User: How does a minibinder hold on to a site where aromatic rings and exposed backbone lie among charged side chains? The target is a thioesterase domain-containing protein from Alphaproteobacteria.

Target sequence: MPYSDEGFIGLVGPFWQRPDGDSFRYAFMAEDKHHNRRGVVQGGMLMTFADRSLGMTCWYANGRQPQATVQLDVHFVDAVQIGEFVQAKCRVVRRTRSLVFMAADLVVGTRVVATAQGVWKTVKPKA

Starting binder: MEDDRRDWVRPGRSTRRLYRLFFRQNARRPDSPLGEIARHAVRMLEDGASDEAIMRITDDFHRARADPEFGRRYVRRLR

The predicted pose of the binder on its target:
Amino acid sequence: MPYSDEGFIGLVGPFWQRPDGDSFRYAFMAEDKHHNRRGVVQGGMLMTFADRSLGMTCWYANGRQPQATVQLDVHFVDAVQIGEFVQAKCRVVRRTRSLVFMAADLVVGTRVVATAQGVWKTVKPKA
Amino acid sequence: MEDDRRDWVRPGRSTRRLYRLFFRQNARRPDSPLGEIARHAVRMLEDGASDEAIMRITDDFHRARADPEFGRRYVRRLR
């Protein structure tokens, strides 16, 4: 899948990308557009970032087969301030025939700000 | 505060730069099939291969990662 900042990703992104072993790692810079009333990053932004980062990692690990998100859980561990650079460190917990179990830590430096886990389903490509 | 973002690639920009970084790192792998595919991809990038050709070998890299038998067949054809 080509990396693009059009559409929704352009509104909330950019989601920076770098190589990380046989996969990629993702990040975003916390900006004013991401904050809630208290001046910290919205939980929904962290959920969106986790969904995209885990989904992309899953997709590459599963041979780029079409996939759909079945479940995503996020625990918000620490506040993210504007100006912080948030990375997703994603891992494949297990692949089965039709499901991929994923987990991630969202970090600023070494500080864990959120944890996420989810399940992706391999879907049939459209004919 | 000074960022380490030299290795980070922005969406919609420098797609070839991202793949160059990716495949150069993986070209250091001593193993087959992934190391061999990555070394071939680096040569393609140096030879100015089209974006479509780079996307195709990227596809094949990840298929080989997920399916070792596909990977073994793939590298046999590269040789």

Model: It has to cover nonpolar surface while giving partners to the polar groups it buries. This 79-residue binder approaches with an N-terminal loop and helices 1 and 3. All structures and substitution effects here come from computational prediction, not measurement. Each round is compared with the parent sequence, the best design up to that point.

User: What does R65A do?

Model: It is predicted to be neutral and is not kept. In helix 3, binder Arg65 forms a salt bridge with target Asp22, hydrogen-bonds to its backbone and touches target Ala61. Alanine only grazes Asp22, so those interactions appear dispensable.

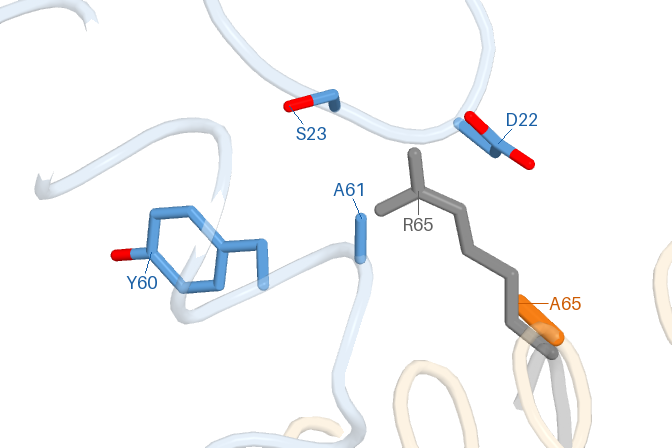
R65A, with the old side chain gray, the new one orange, and target Asp22, Ser23, Tyr60 and Ala61 blue. Throughout, dashed lines are the polar contacts of just the one model drawn; the discussion ignores those that don't recur across predictions.

User: And R5T+L18F+R65F?

Model: The combination ranks far worse and is dropped. In the parent, loop residue Arg5 has no stable contact, Leu18 in helix 1 rests against target Gln17, Arg18, Pro19 and Phe24, and Arg65 pairs with target Asp22. The variant cannot be placed reliably on the target. A bulky ring may crowd the interface, but no single substitution can be blamed.

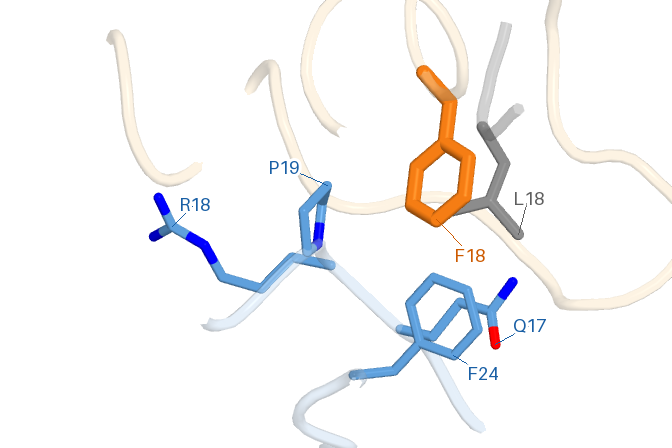
L18F beside target Gln17, Arg18, Pro19 and Phe24.

User: What about P11V, in the loop?

Model: It ranks about the same, so proline stays. Binder Pro11 touches target Tyr3 and Phe15. Valine, which has the backbone NH that proline lacks, hydrogen-bonds to the Phe15 backbone and reaches target Trp16, Gln17, Tyr26 and Met56. It loses Tyr3, which may offset those gains.

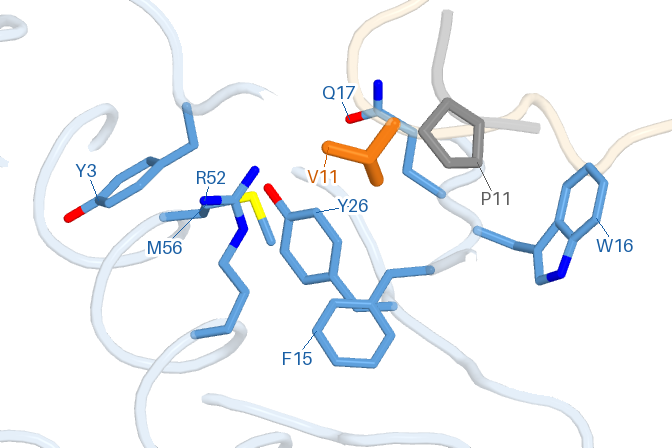
P11V among target Tyr3, Phe15, Trp16, Gln17, Tyr26 and Met56.

User: How does N26D fare?

Model: It is predicted to impair binding severely and is rejected. Binder Asn26, in helix 1, hydrogen-bonds to the backbone of target Gly21. Aspartate holds no lasting contact, and binder Phe22, Phe61 and His62 each lose some packing. Probably the amide acts as a donor, which a carboxylate cannot do, and the new charge may be repelled by target Asp22.

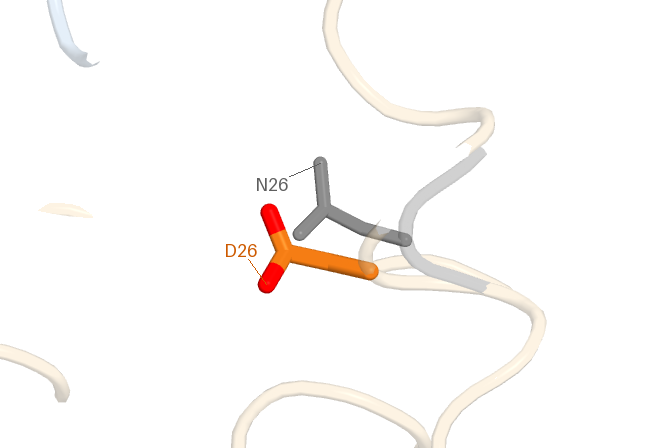
N26D, with the old binder laid onto the new pose and no target residue near enough to draw.

User: What happens with H62Q?

Model: Predicted affinity hardly moves, and the parent sequence stands. Binder His62, in helix 3, lies against target Tyr60 and Arg64. Glutamine instead hydrogen-bonds to the backbone of target Asp22, while binder Ala66 lets go of target Asn62 and Arg95. The new bond may roughly repay the losses.

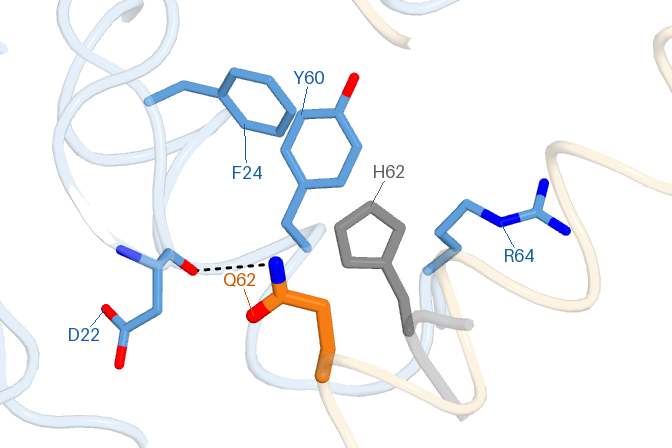
H62Q near target Asp22, Phe24, Tyr60 and Arg64.

User: And H62E?

Model: It ranks lower and is discarded. Glutamate keeps the contact with target Tyr60 and forms a salt bridge with target Arg64. Binder Ala66 loses its contacts, but it did so with glutamine too, so that alone is no explanation. Perhaps partly burying a charge costs more than the bridge returns.

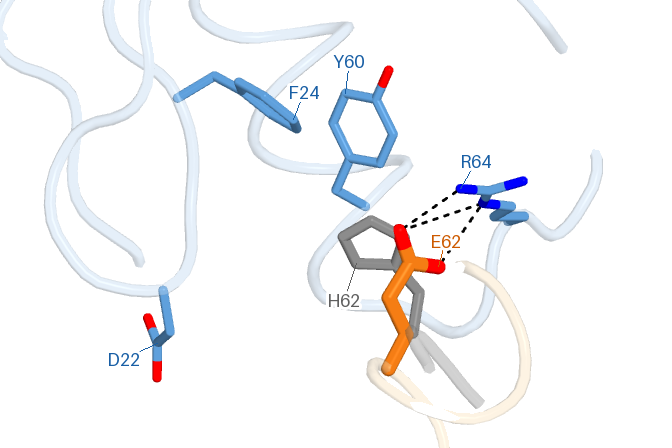
H62E with target Asp22, Phe24, Tyr60 and Arg64.

User: What does F22E do in helix 1?

Model: It is predicted to be strongly deleterious, so phenylalanine stays. Binder Phe22 covers target Pro19, Asp22, Ser23 and Phe24, around a turn between strands. With glutamate, no dependable binding arrangement emerges. The likely cause is the loss of a broad nonpolar face, together with an acid placed beside Asp22.

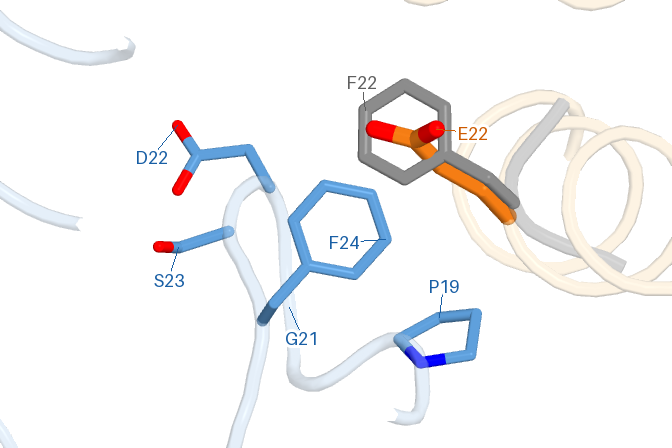
F22E facing target Pro19, Gly21, Asp22, Ser23 and Phe24.

User: How about H62F?

Model: It is predicted to improve binding and enters the parent sequence. Phenylalanine retains histidine's contacts with target Tyr60 and Arg64 and adds target Phe24. Elsewhere, binder Arg10 gains a salt bridge to target Asp5, though that also appeared with H62E. A nonpolar ring seems to suit these aromatic neighbours better than the polar side chains tried.

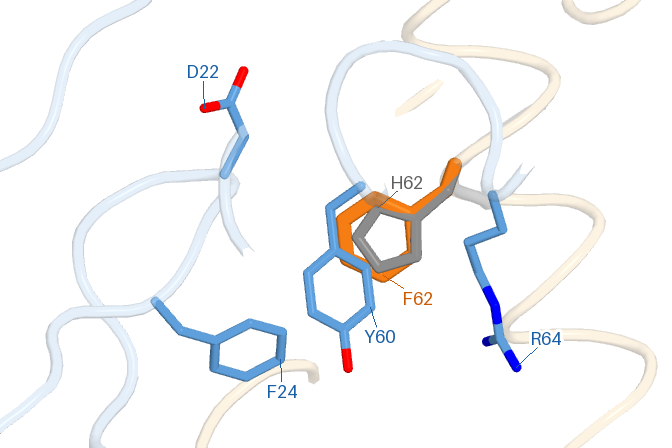
H62F alongside target Asp22, Phe24, Tyr60 and Arg64.

User: What comes of R29N?

Model: It ranks level with the parent and is not adopted. Binder Arg29, in a loop, only brushes target Asp22, and asparagine makes no persistent contact. The bridge from binder Arg10 to target Asp5 also disappears, suggesting that it matters little.

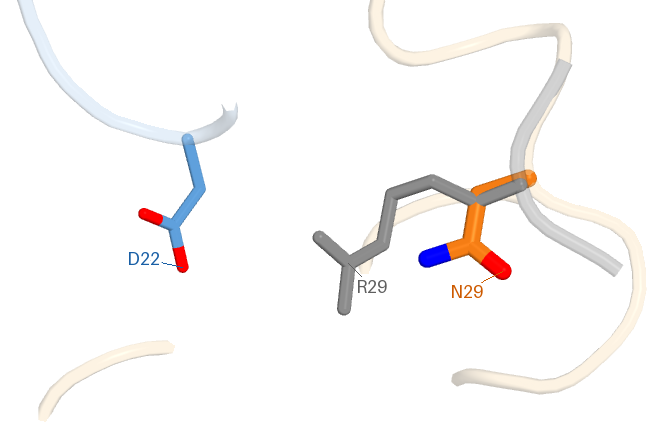
R29N near target Asp22.

User: And P11M?

Model: Predicted affinity rises, and methionine is carried forward. In this parent, Pro11 touches target Tyr3, Phe15, Trp16 and Gln17. Methionine keeps them all, extends to target Tyr26 and Met56, and makes a backbone hydrogen bond with Phe15. Valine made similar gains but gave up Tyr3, so the advantage may lie in a long, flexible side chain that spans the whole patch.

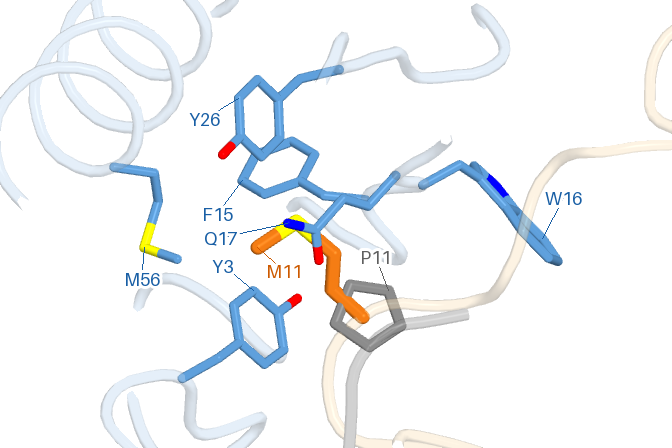
P11M among target Tyr3, Phe15, Trp16, Gln17, Tyr26 and Met56.

User: What is the effect of D60L?

Model: It is predicted to be neutral, and aspartate remains. Neither side chain at this helix 3 position steadily engages the target, so the added nonpolar surface presumably has nothing there to cover.

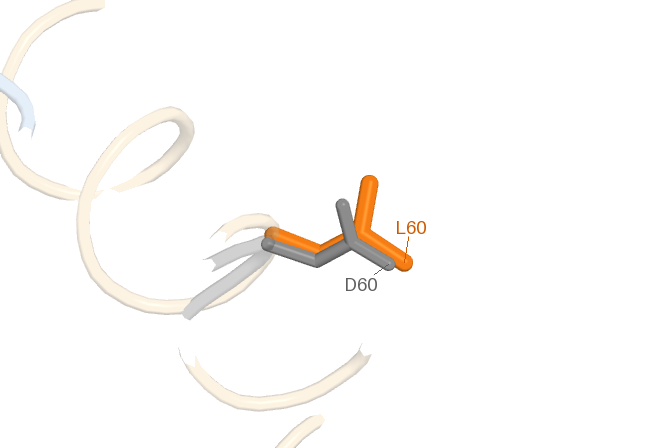
D60L, with no target residue close enough to draw.

User: What about N26G?

Model: It ranks worse and is set aside. Glycine has no side chain to replace asparagine's hydrogen bond to target Gly21, and it may loosen helix 1. Both replacements at this position lose that bond, and the larger penalty for aspartate fits an added cost from its charge.

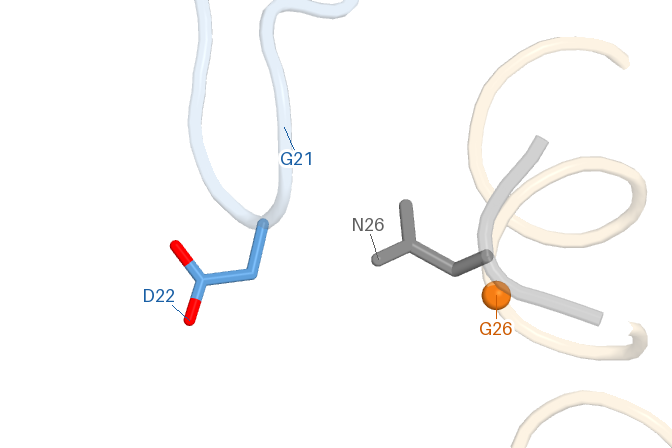
N26G beside target Gly21 and Asp22.

User: How does a round with D7L+M55E+R65K turn out?

Model: It ranks higher, and all three join the parent sequence. In the loop, binder Leu7 still lies against target Arg18 but lacks aspartate's salt bridge. In helix 3, Met55 scarcely reached target Arg64, whereas Glu55 leans on it and forms a salt bridge, as binder Asp59 loses its own. Binder Lys65 preserves arginine's interactions with target Asp22 but drops a hydrogen bond to the backbone of target Tyr60. The new charge pair may help, but no variant isolates its contribution.

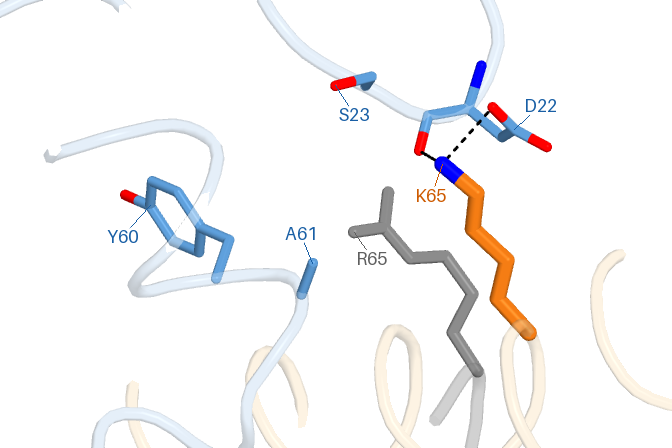
R65K near target Asp22, Ser23, Tyr60 and Ala61.

User: And D59N?

Model: Predicted binding is essentially unchanged, so it is not kept. Binder Asp59, in helix 3, rests against target Arg64, which asparagine only skims. With binder Glu55 already pairing with that arginine, a second acid seems unnecessary.

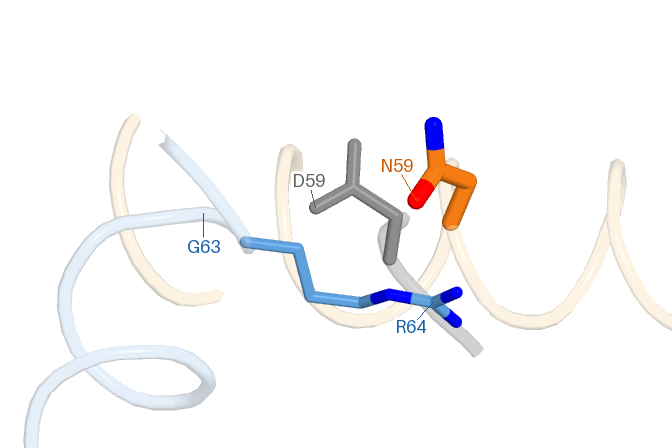
D59N next to target Gly63 and Arg64.

User: What does R29G do?

Model: It ranks about the same, and arginine stays. Glycine gives up a marginal contact with target Asp22, while salt bridges appear from binder Asp3 to target Arg25 and from binder Asp59 to target Arg64. As with R29N, this loop position appears to contribute little.

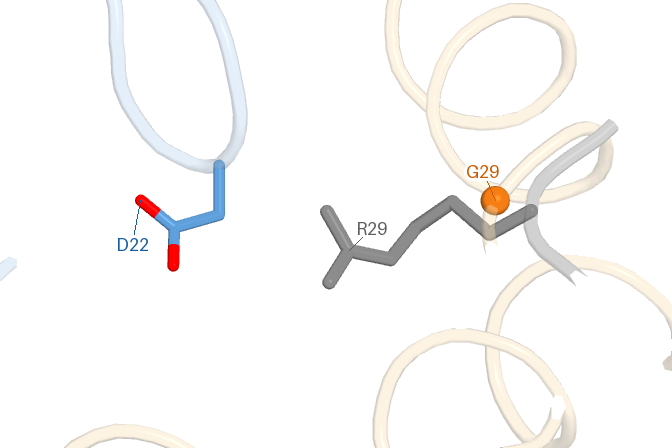
R29G with target Asp22.

User: What about M11P?

Model: Predicted affinity falls, so methionine is retained. Proline touches only target Tyr3 and Gln17, losing the backbone bond and the packing against target Phe15, Trp16, Tyr26 and Met56. This supports the P11M result in a different background.

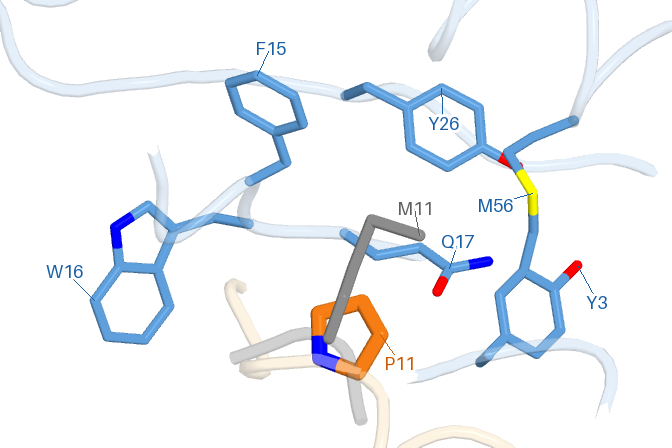
M11P amid target Tyr3, Phe15, Trp16, Gln17, Tyr26 and Met56.

User: Which design is best overall?

Model: The one carrying D7L+P11M+M55E+H62F+R65K, which ranks far better than the start and has a confidently predicted interface.

Final binder: MEDDRRLWVRMGRSTRRLYRLFFRQNARRPDSPLGEIARHAVRMLEDGASDEAIERITDDFFRAKADPEFGRRYVRRLR

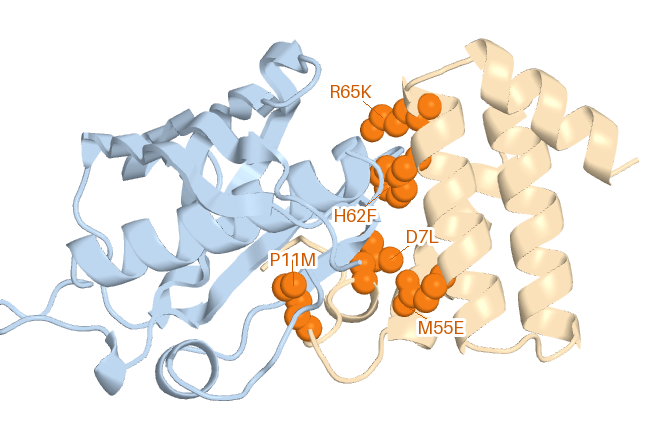
The final complex, with the target pale blue, the binder pale orange and the side chains that differ from the start as orange spheres.

User: What does this target want from a binder?

Model: The predictions favor a long nonpolar side chain at binder position 11, spanning target Tyr3 to Met56, and a nonpolar ring at 62, against target Phe24 and Tyr60. They also favor keeping binder Phe22 over the target's turn and the Asn26 amide at the backbone of target Gly21. Binder Trp8, Val9 and Leu18 engage the strand around target Gln17, though none is tested alone. An acid at binder position 55 facing target Arg64 is supported only as part of a combination.

The substitutions to avoid are acids at binder positions 22, 26 and 62, glycine at 26 and a return to proline at 11. Positions 29, 59, 60 and 65 tolerate the single changes tried. Overall, the predictions favor well-fitted nonpolar packing and a preserved hydrogen bond to target Gly21 more consistently than extra salt bridges.